Q: Which surface does this minibinder cover on its target, a RelE/ParE family toxin from a gammaproteobacterial type II toxin-antitoxin system?

Target: MFNIIIHNQAKEELLELSDELKGKMANLIDKLEVRGQLRMPDSKALGNGLFELRCIERNNIARTIFVYQKGSVIFLLHAFVKKTEKTPSSSLKIARERLKEMIEND

Starting binder: NEEERERLTREGLEFILNVLEAGSFDPNVVKMHIDEYGVSREDVLRFFRRNAKKIYRRFVKESKSEDPLKDFRKFLREVLGSSEDAEKVIAIVQ

A model of the two together, with the target as the first chain:
Amino acid sequence: MFNIIIHNQAKEELLELSDELKGKMANLIDKLEVRGQLRMPDSKALGNGLFELRCIERNNIARTIFVYQKGSVIFLLHAFVKKTEKTPSSSLKIARERLKEMIEND
Amino acid sequence: NEEERERLTREGLEFILNVLEAGSFDPNVVKMHIDEYGVSREDVLRFFRRNAKKIYRRFVKESKSEDPLKDFRKFLREVLGSSEDAEKVIAIVQ
């Protein structure tokens, strides 16, 4: 249903996840591709058009920031792991910068 | 129950607003969230009326059209499923 396009650096960040988190995140990305959205707690709105996929292993939360684009496209921008805490402002900044790169290089 | 319905409505409208703030005015994405969260037509219309000027201002910013009001009307008709409801929102931004 949706076309998933992953920023090159986000691909590397996803590959660096532990095997268990990598598998859980891949499942969420597959669901996002098919359904176009996921409900809380698997997805969360971050404001200013950014969303995140979330999956948990013990005390670690793996997150992938994404954004909807026209034409049923989703950009995956930044993947990272943090313990139970709010999405860091630095991660939001990285996602915005990568979004600008993907839009300007299109 | 009513409490859960209200929560789902808030979540759906929050996600819709977030999509529109991205400047991606894709009616299919907006309708997908409306349907998934079971947001009533009344609540969707109220949302667009309450946020009409902010949404339209963003729409114009992203538009390259010579007639952005015409394009916005088309977007509203598709999302709201009603020309009558679309005009209620248009009246606020004119």

A: Its first two helices lie across the target's strand residues Ala45, Phe51 and Tyr68 and the nearby loops, including Gly36 to Met40 and the turn at Asn48 and Gly49. All structures and effects on binding here are computed, not measured. Each mutant is compared with the parent, the best design so far.

Q: What happens with Phe15 to Leu and Val19 to Met, in the binder's first helix?

A: The mutant ranks far worse. Phe15 rests against the target's Lys44, Ala45 and Phe51, and Val19 against its Phe51 and Tyr68. The mutant cannot be placed reliably, and neither edit can be blamed alone.

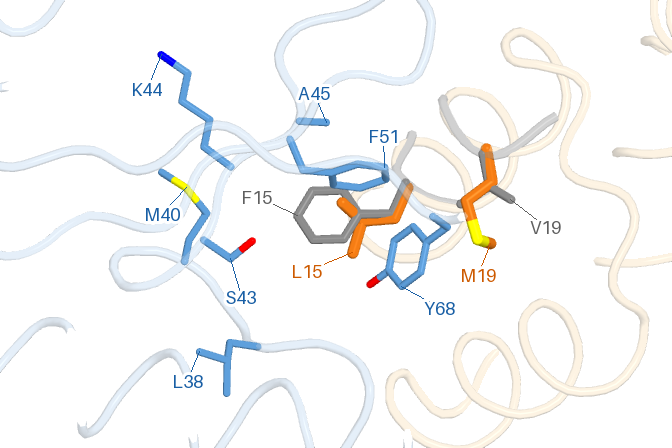
Phe15 to Leu and Val19 to Met, with old side chains gray, new ones orange, and target residues including Phe51 and Tyr68 blue. Only one of the repeated predictions is pictured each time, with dashes for its possible hydrogen bonds; the description keeps to bonds found in a majority of the models.

Q: And Ala22 to Asn, further along that helix?

A: It ranks better and becomes the parent. Alanine only grazes the target's Gly49, while asparagine settles against it, so the longer side chain probably fills a gap.

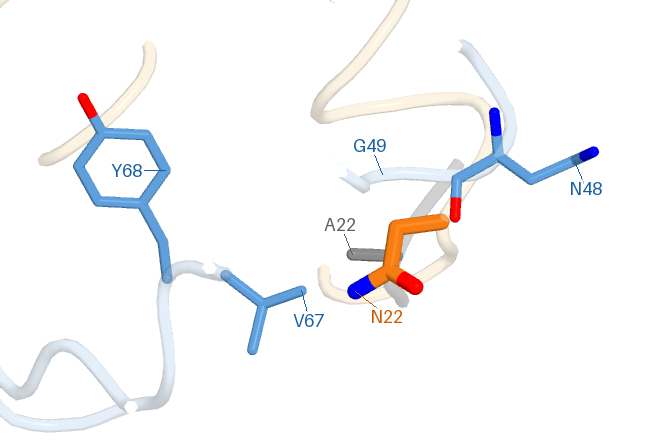
Ala22 to Asn, near target Gly49 and Tyr68.

Q: What about Phe15 to Ala with Met32 to Ile?

A: The pair is predicted to diminish binding sharply. Alanine removes the Phe15 ring, and branched isoleucine replaces a flexible second-helix methionine that meets the target's Phe2, Gly36, Gln37 and Tyr68. Either could spoil the fit, but no dependable complex emerges.

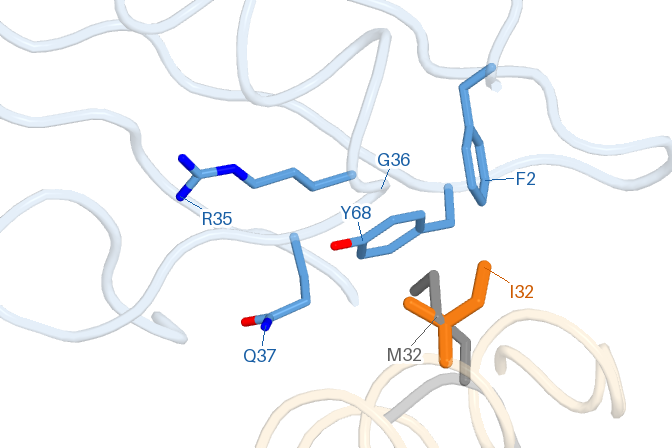
Met32 to Ile, near target Phe2, Gln37 and Tyr68.

Q: How do Leu8 to Tyr, Glu11 to Met and Val29 to Phe fare?

A: Together they score far below the parent. There, Leu8 touches target Arg39, Glu11 hydrogen-bonds to the target's Met40 backbone, and Val29 meets target Tyr68. Methionine is a poor substitute for that bond, but the mutant's placement is too uncertain to single out a cause.

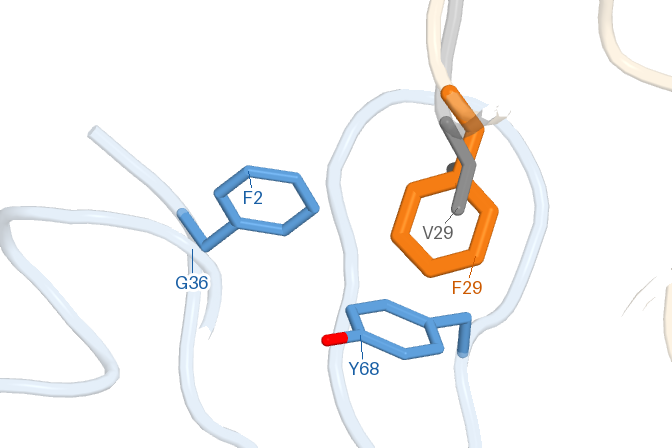
Val29 to Phe, overlaid on the parent's pose beside target Phe2 and Tyr68.

Q: What does Asn18 to Thr do in the first helix?

A: It is expected to hurt. Asn18 hydrogen-bonds to the target backbone at Gly47, Asn48, Gly49 and Leu50. Threonine still touches target Ala45, Gly49 and Phe51 but loses those bonds, suggesting that this turn suits an amide, which can both donate and accept them.

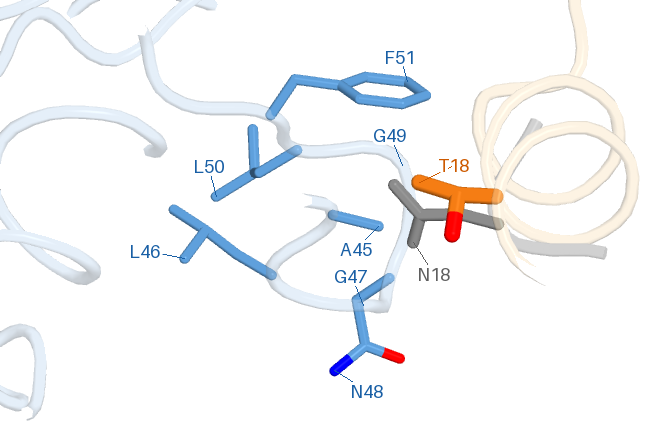
Asn18 to Thr, beside target Ala45 through Phe51.

Q: And Phe15 to Asn?

A: This is predicted to boost binding, and it is kept. Phenylalanine spans the target's Met40, Lys44, Ala45 and Phe51, whereas asparagine touches only Phe51. The binder's His33 also switches from packing against target Tyr68 to hydrogen-bonding with it. These contacts do not clearly explain the gain.

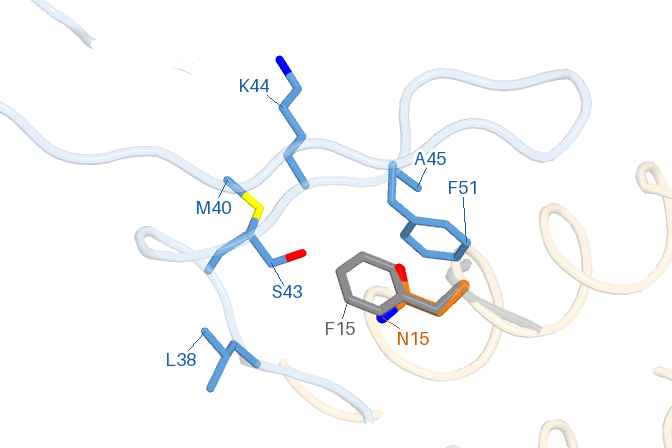
Phe15 to Asn, near target Met40, Lys44, Ala45 and Phe51.

Q: What comes of Met32 to Lys and His33 to Phe, in the second helix?

A: They are predicted to be strongly deleterious. The parent's Met32 lies against target Phe2 and Tyr68, and its His33 bonds to that tyrosine. Burying a charged lysine by those rings may be costly, though there is no trustworthy model of the mutant complex.

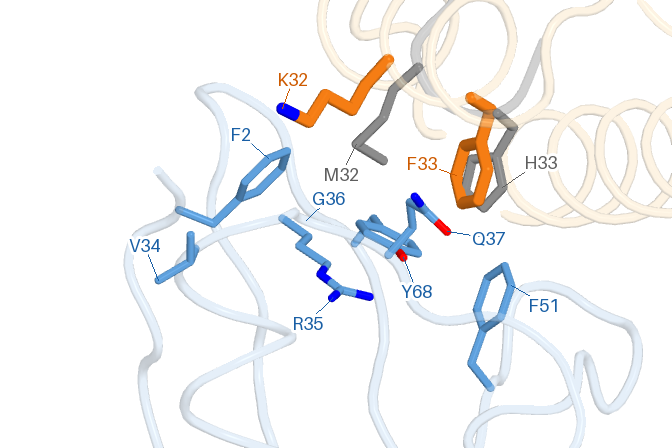
Met32 to Lys and His33 to Phe, near target Phe2, Gln37 and Tyr68.

Q: How about Asn18 to Arg?

A: It ranks far worse, with no reliable placement. Arginine is probably too long to reproduce asparagine's close bonding to the target's turn.

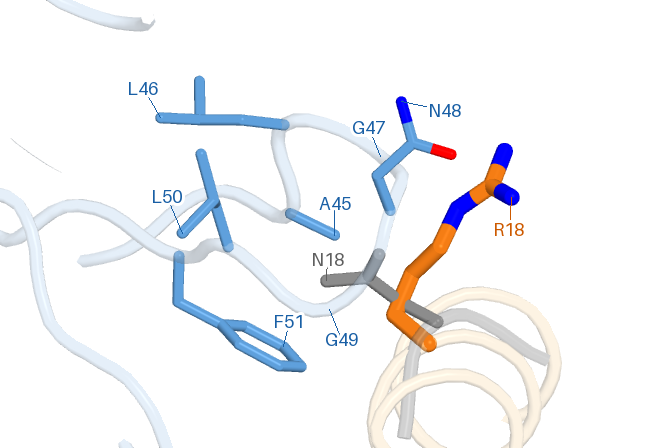
Asn18 to Arg, beside target Gly47 through Phe51.

Q: And Asn18 to Ser?

A: Serine scores far below the parent. It still touches target Phe51 and bonds to Gly49, but the bonds to Gly47, Asn48 and Leu50 disappear. It seems too short to span the turn.

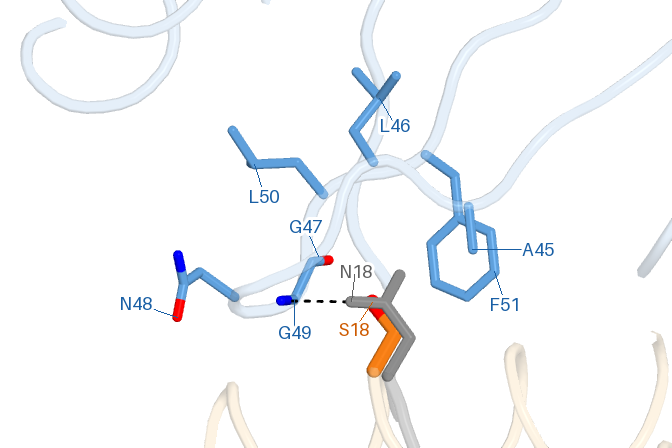
Asn18 to Ser, beside target Gly47 through Phe51.

Q: What follows from Leu8 to Val with Tyr37 to Met?

A: They are expected to hurt greatly. Both original residues lean on the target's Arg39, one from each helix. Valine scarcely reaches it and methionine makes no lasting target contact, so packing around this arginine appears to matter.

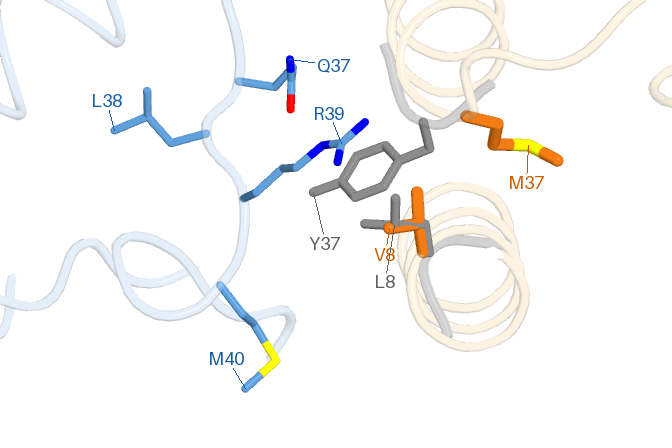
Leu8 to Val and Tyr37 to Met, near target Gln37 and Arg39.

Q: What about Asn18 to Thr, Glu36 to Gly and Ala91 to Arg?

A: The combination ranks far worse. Thr18 lacks asparagine's bonds to the turn. The binder's Gly36 keeps a backbone bond to target Arg39 but loses glutamate's packing and hydrogen bond with target Gln37. Position 91 stays off the interface. Both local losses may contribute.

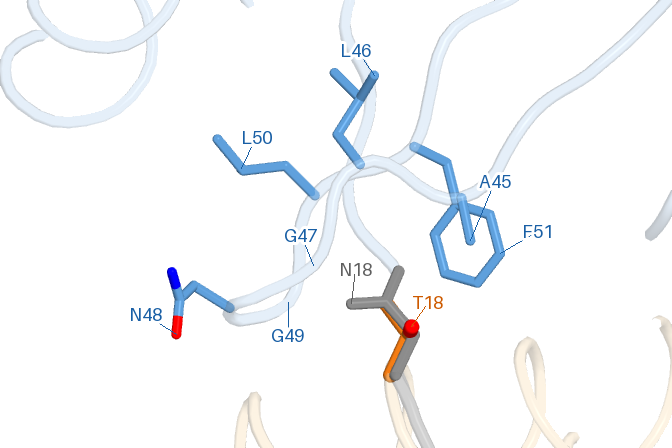
Asn18 to Thr, with target Ala45, Gly47, Gly49 and Phe51.

Q: How do His33 to Phe and Tyr37 to Phe compare with the parent?

A: They score above it, and both carry forward. Phe33 gives up histidine's hydrogen bond to target Tyr68 and packs against Gln37, Phe51 and Tyr68. Phe37 retains target Arg39 and adds Gln37. Broader nonpolar packing plausibly helps. Since Phe33 is accommodated here, Lys32 looks the likelier problem in the earlier pair.

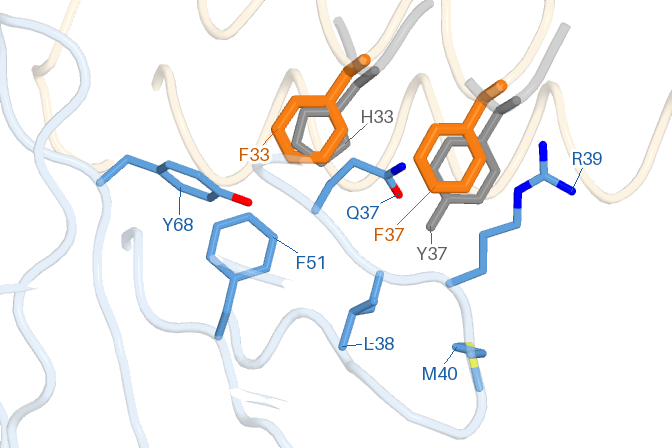
His33 to Phe and Tyr37 to Phe, near target Gln37, Arg39, Phe51 and Tyr68.

Q: What does Asn18 to Thr do in this parent?

A: It is predicted to diminish binding. Threonine preserves the bond between its own backbone and that of target Gly49, but loses asparagine's other bonds to the turn and its contact with target Ala45.

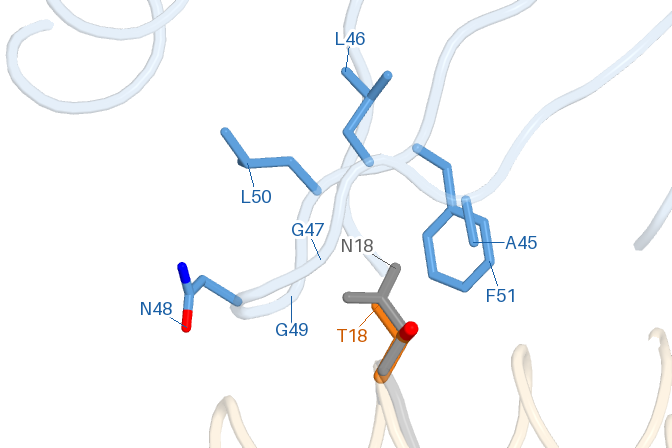
Asn18 to Thr, beside target Ala45 through Phe51.

Q: And Asn18 to Thr together with Ser83 to Asp?

A: That mutant ranks worse. Thr18 touches the same target residues that asparagine packs against, yet lacks its side-chain bonds, again pointing to the amide. Position 83, in the fifth helix, has no persistent target contact before or after.

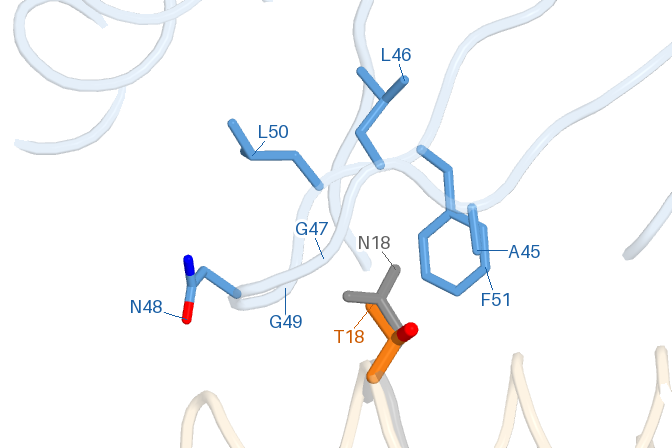
Asn18 to Thr, near target Ala45, Gly49 and Phe51.

Q: What happens with Asn15 to Ala?

A: A large drop in binding is predicted. Asn15 touches only target Phe51, yet the alanine mutant cannot be positioned with confidence. Alanine may leave a gap, though that contact hardly explains so large an effect.

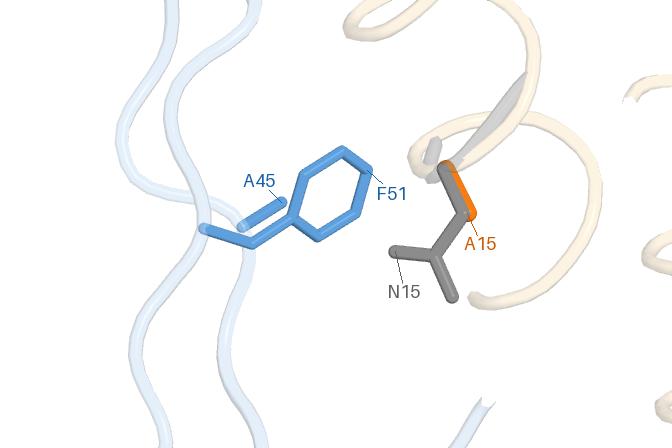
Asn15 to Ala, overlaid on the parent's pose beside target Ala45 and Phe51.

Q: How about Leu17 to Lys, Ser24 to Ala and Val29 to Ile?

A: The set is predicted to be beneficial and is kept. In the binder's loop, Ser24 only brushes target Tyr68 and Lys70, while Ala24 rests on Gln69, and nearby Asp26 gains contact with target Lys70. Ile29 meets target Phe2 and Tyr68 as valine does, and position 17 stays off the interface. Asn18 loses its backbone-to-backbone bond with target Gly49. A closer loop fit may outweigh that, but no edit is isolated.

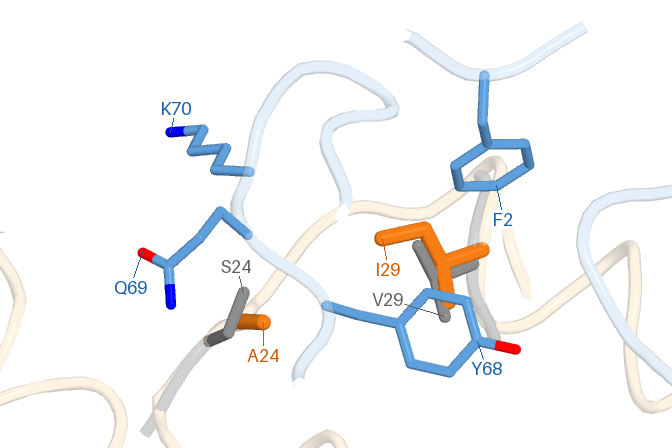
Ser24 to Ala and Val29 to Ile, near target Phe2, Tyr68, Gln69 and Lys70.

Q: And Glu36 to Arg, in the second helix?

A: It scores far below the parent. Glu36 lies against target Gln37 and bonds through its backbone to Arg39. A positive charge near that arginine may be repelled, although the mutant gives no credible bound structure to inspect.

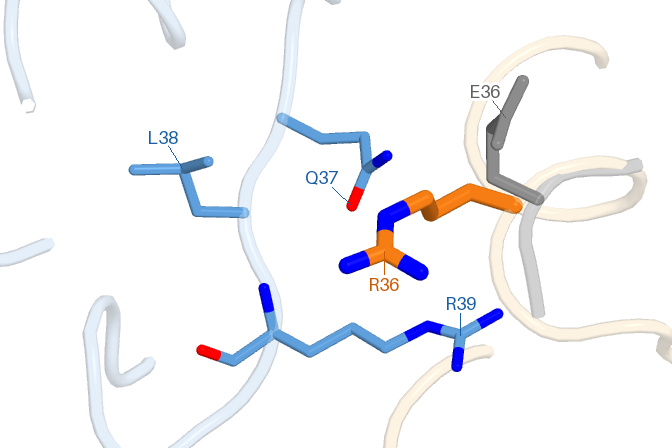
Glu36 to Arg, overlaid on the parent's pose beside target Gln37 and Arg39.

Q: What does Glu11 to Lys do in the first helix?

A: It is expected to hurt badly. Glutamate touches target Met40 and hydrogen-bonds to its backbone. Lysine holds no stable contact, and the binder's Leu8 also loses target Arg39. This site probably needs a hydrogen-bond acceptor, which lysine's side chain cannot supply.

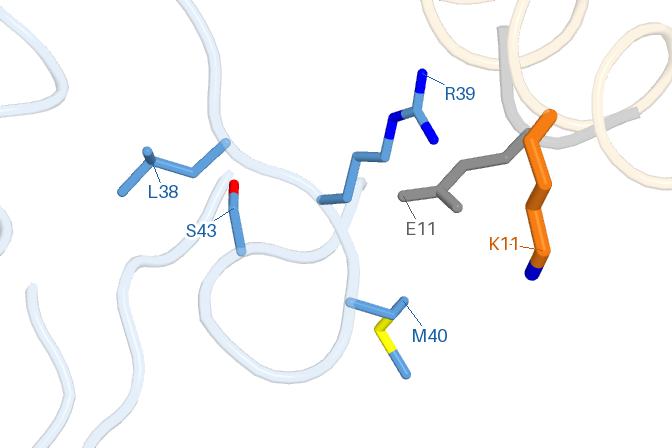
Glu11 to Lys, near target Arg39 and Met40.

Q: Which design ranks best overall?

A: The one carrying Phe15 to Asn, Leu17 to Lys, Ala22 to Asn, Ser24 to Ala, Val29 to Ile, His33 to Phe and Tyr37 to Phe. It ranks far better than the start, with a confidently predicted interface.

Its sequence: NEEERERLTREGLENIKNVLENGAFDPNIVKMFIDEFGVSREDVLRFFRRNAKKIYRRFVKESKSEDPLKDFRKFLREVLGSSEDAEKVIAIVQ

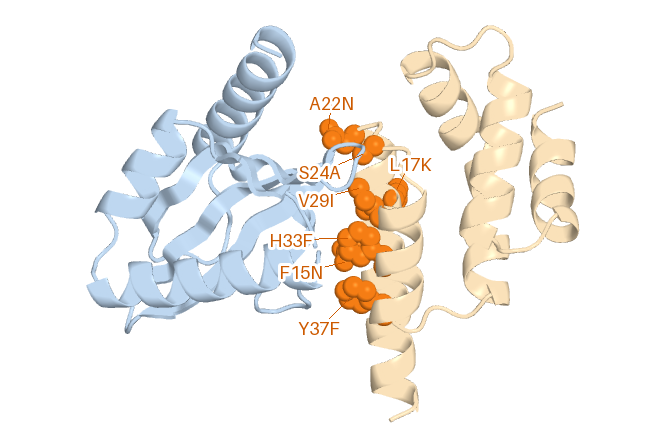
The final complex, with the target pale blue, the binder pale orange and side chains that differ from the start as orange spheres.

Q: What does this target want from a binder?

A: The predictions favor polar side chains that bond to its exposed backbone: the binder's Asn18 at the target's Gly47 to Leu50 turn, and Glu11 at target Met40. In the final model, Asn22 also bonds to the backbone of target Tyr68. At binder position 15, against target Phe51, asparagine is preferred to phenylalanine or alanine.

Along the second helix they favor nonpolar packing, with Ile29, Met32, Phe33 and Phe37 covering the target's Phe2, Gln37, Arg39 and Tyr68. Leu8 adds to the cover on that arginine, and a small Ala24 suits the binder's loop. Support for these choices comes from combined edits.

They disfavor threonine, serine or arginine at binder position 18, alanine at 15, positive charges replacing Glu11 or Glu36, and probably lysine at 32 or any thinning of the packing around target Arg39.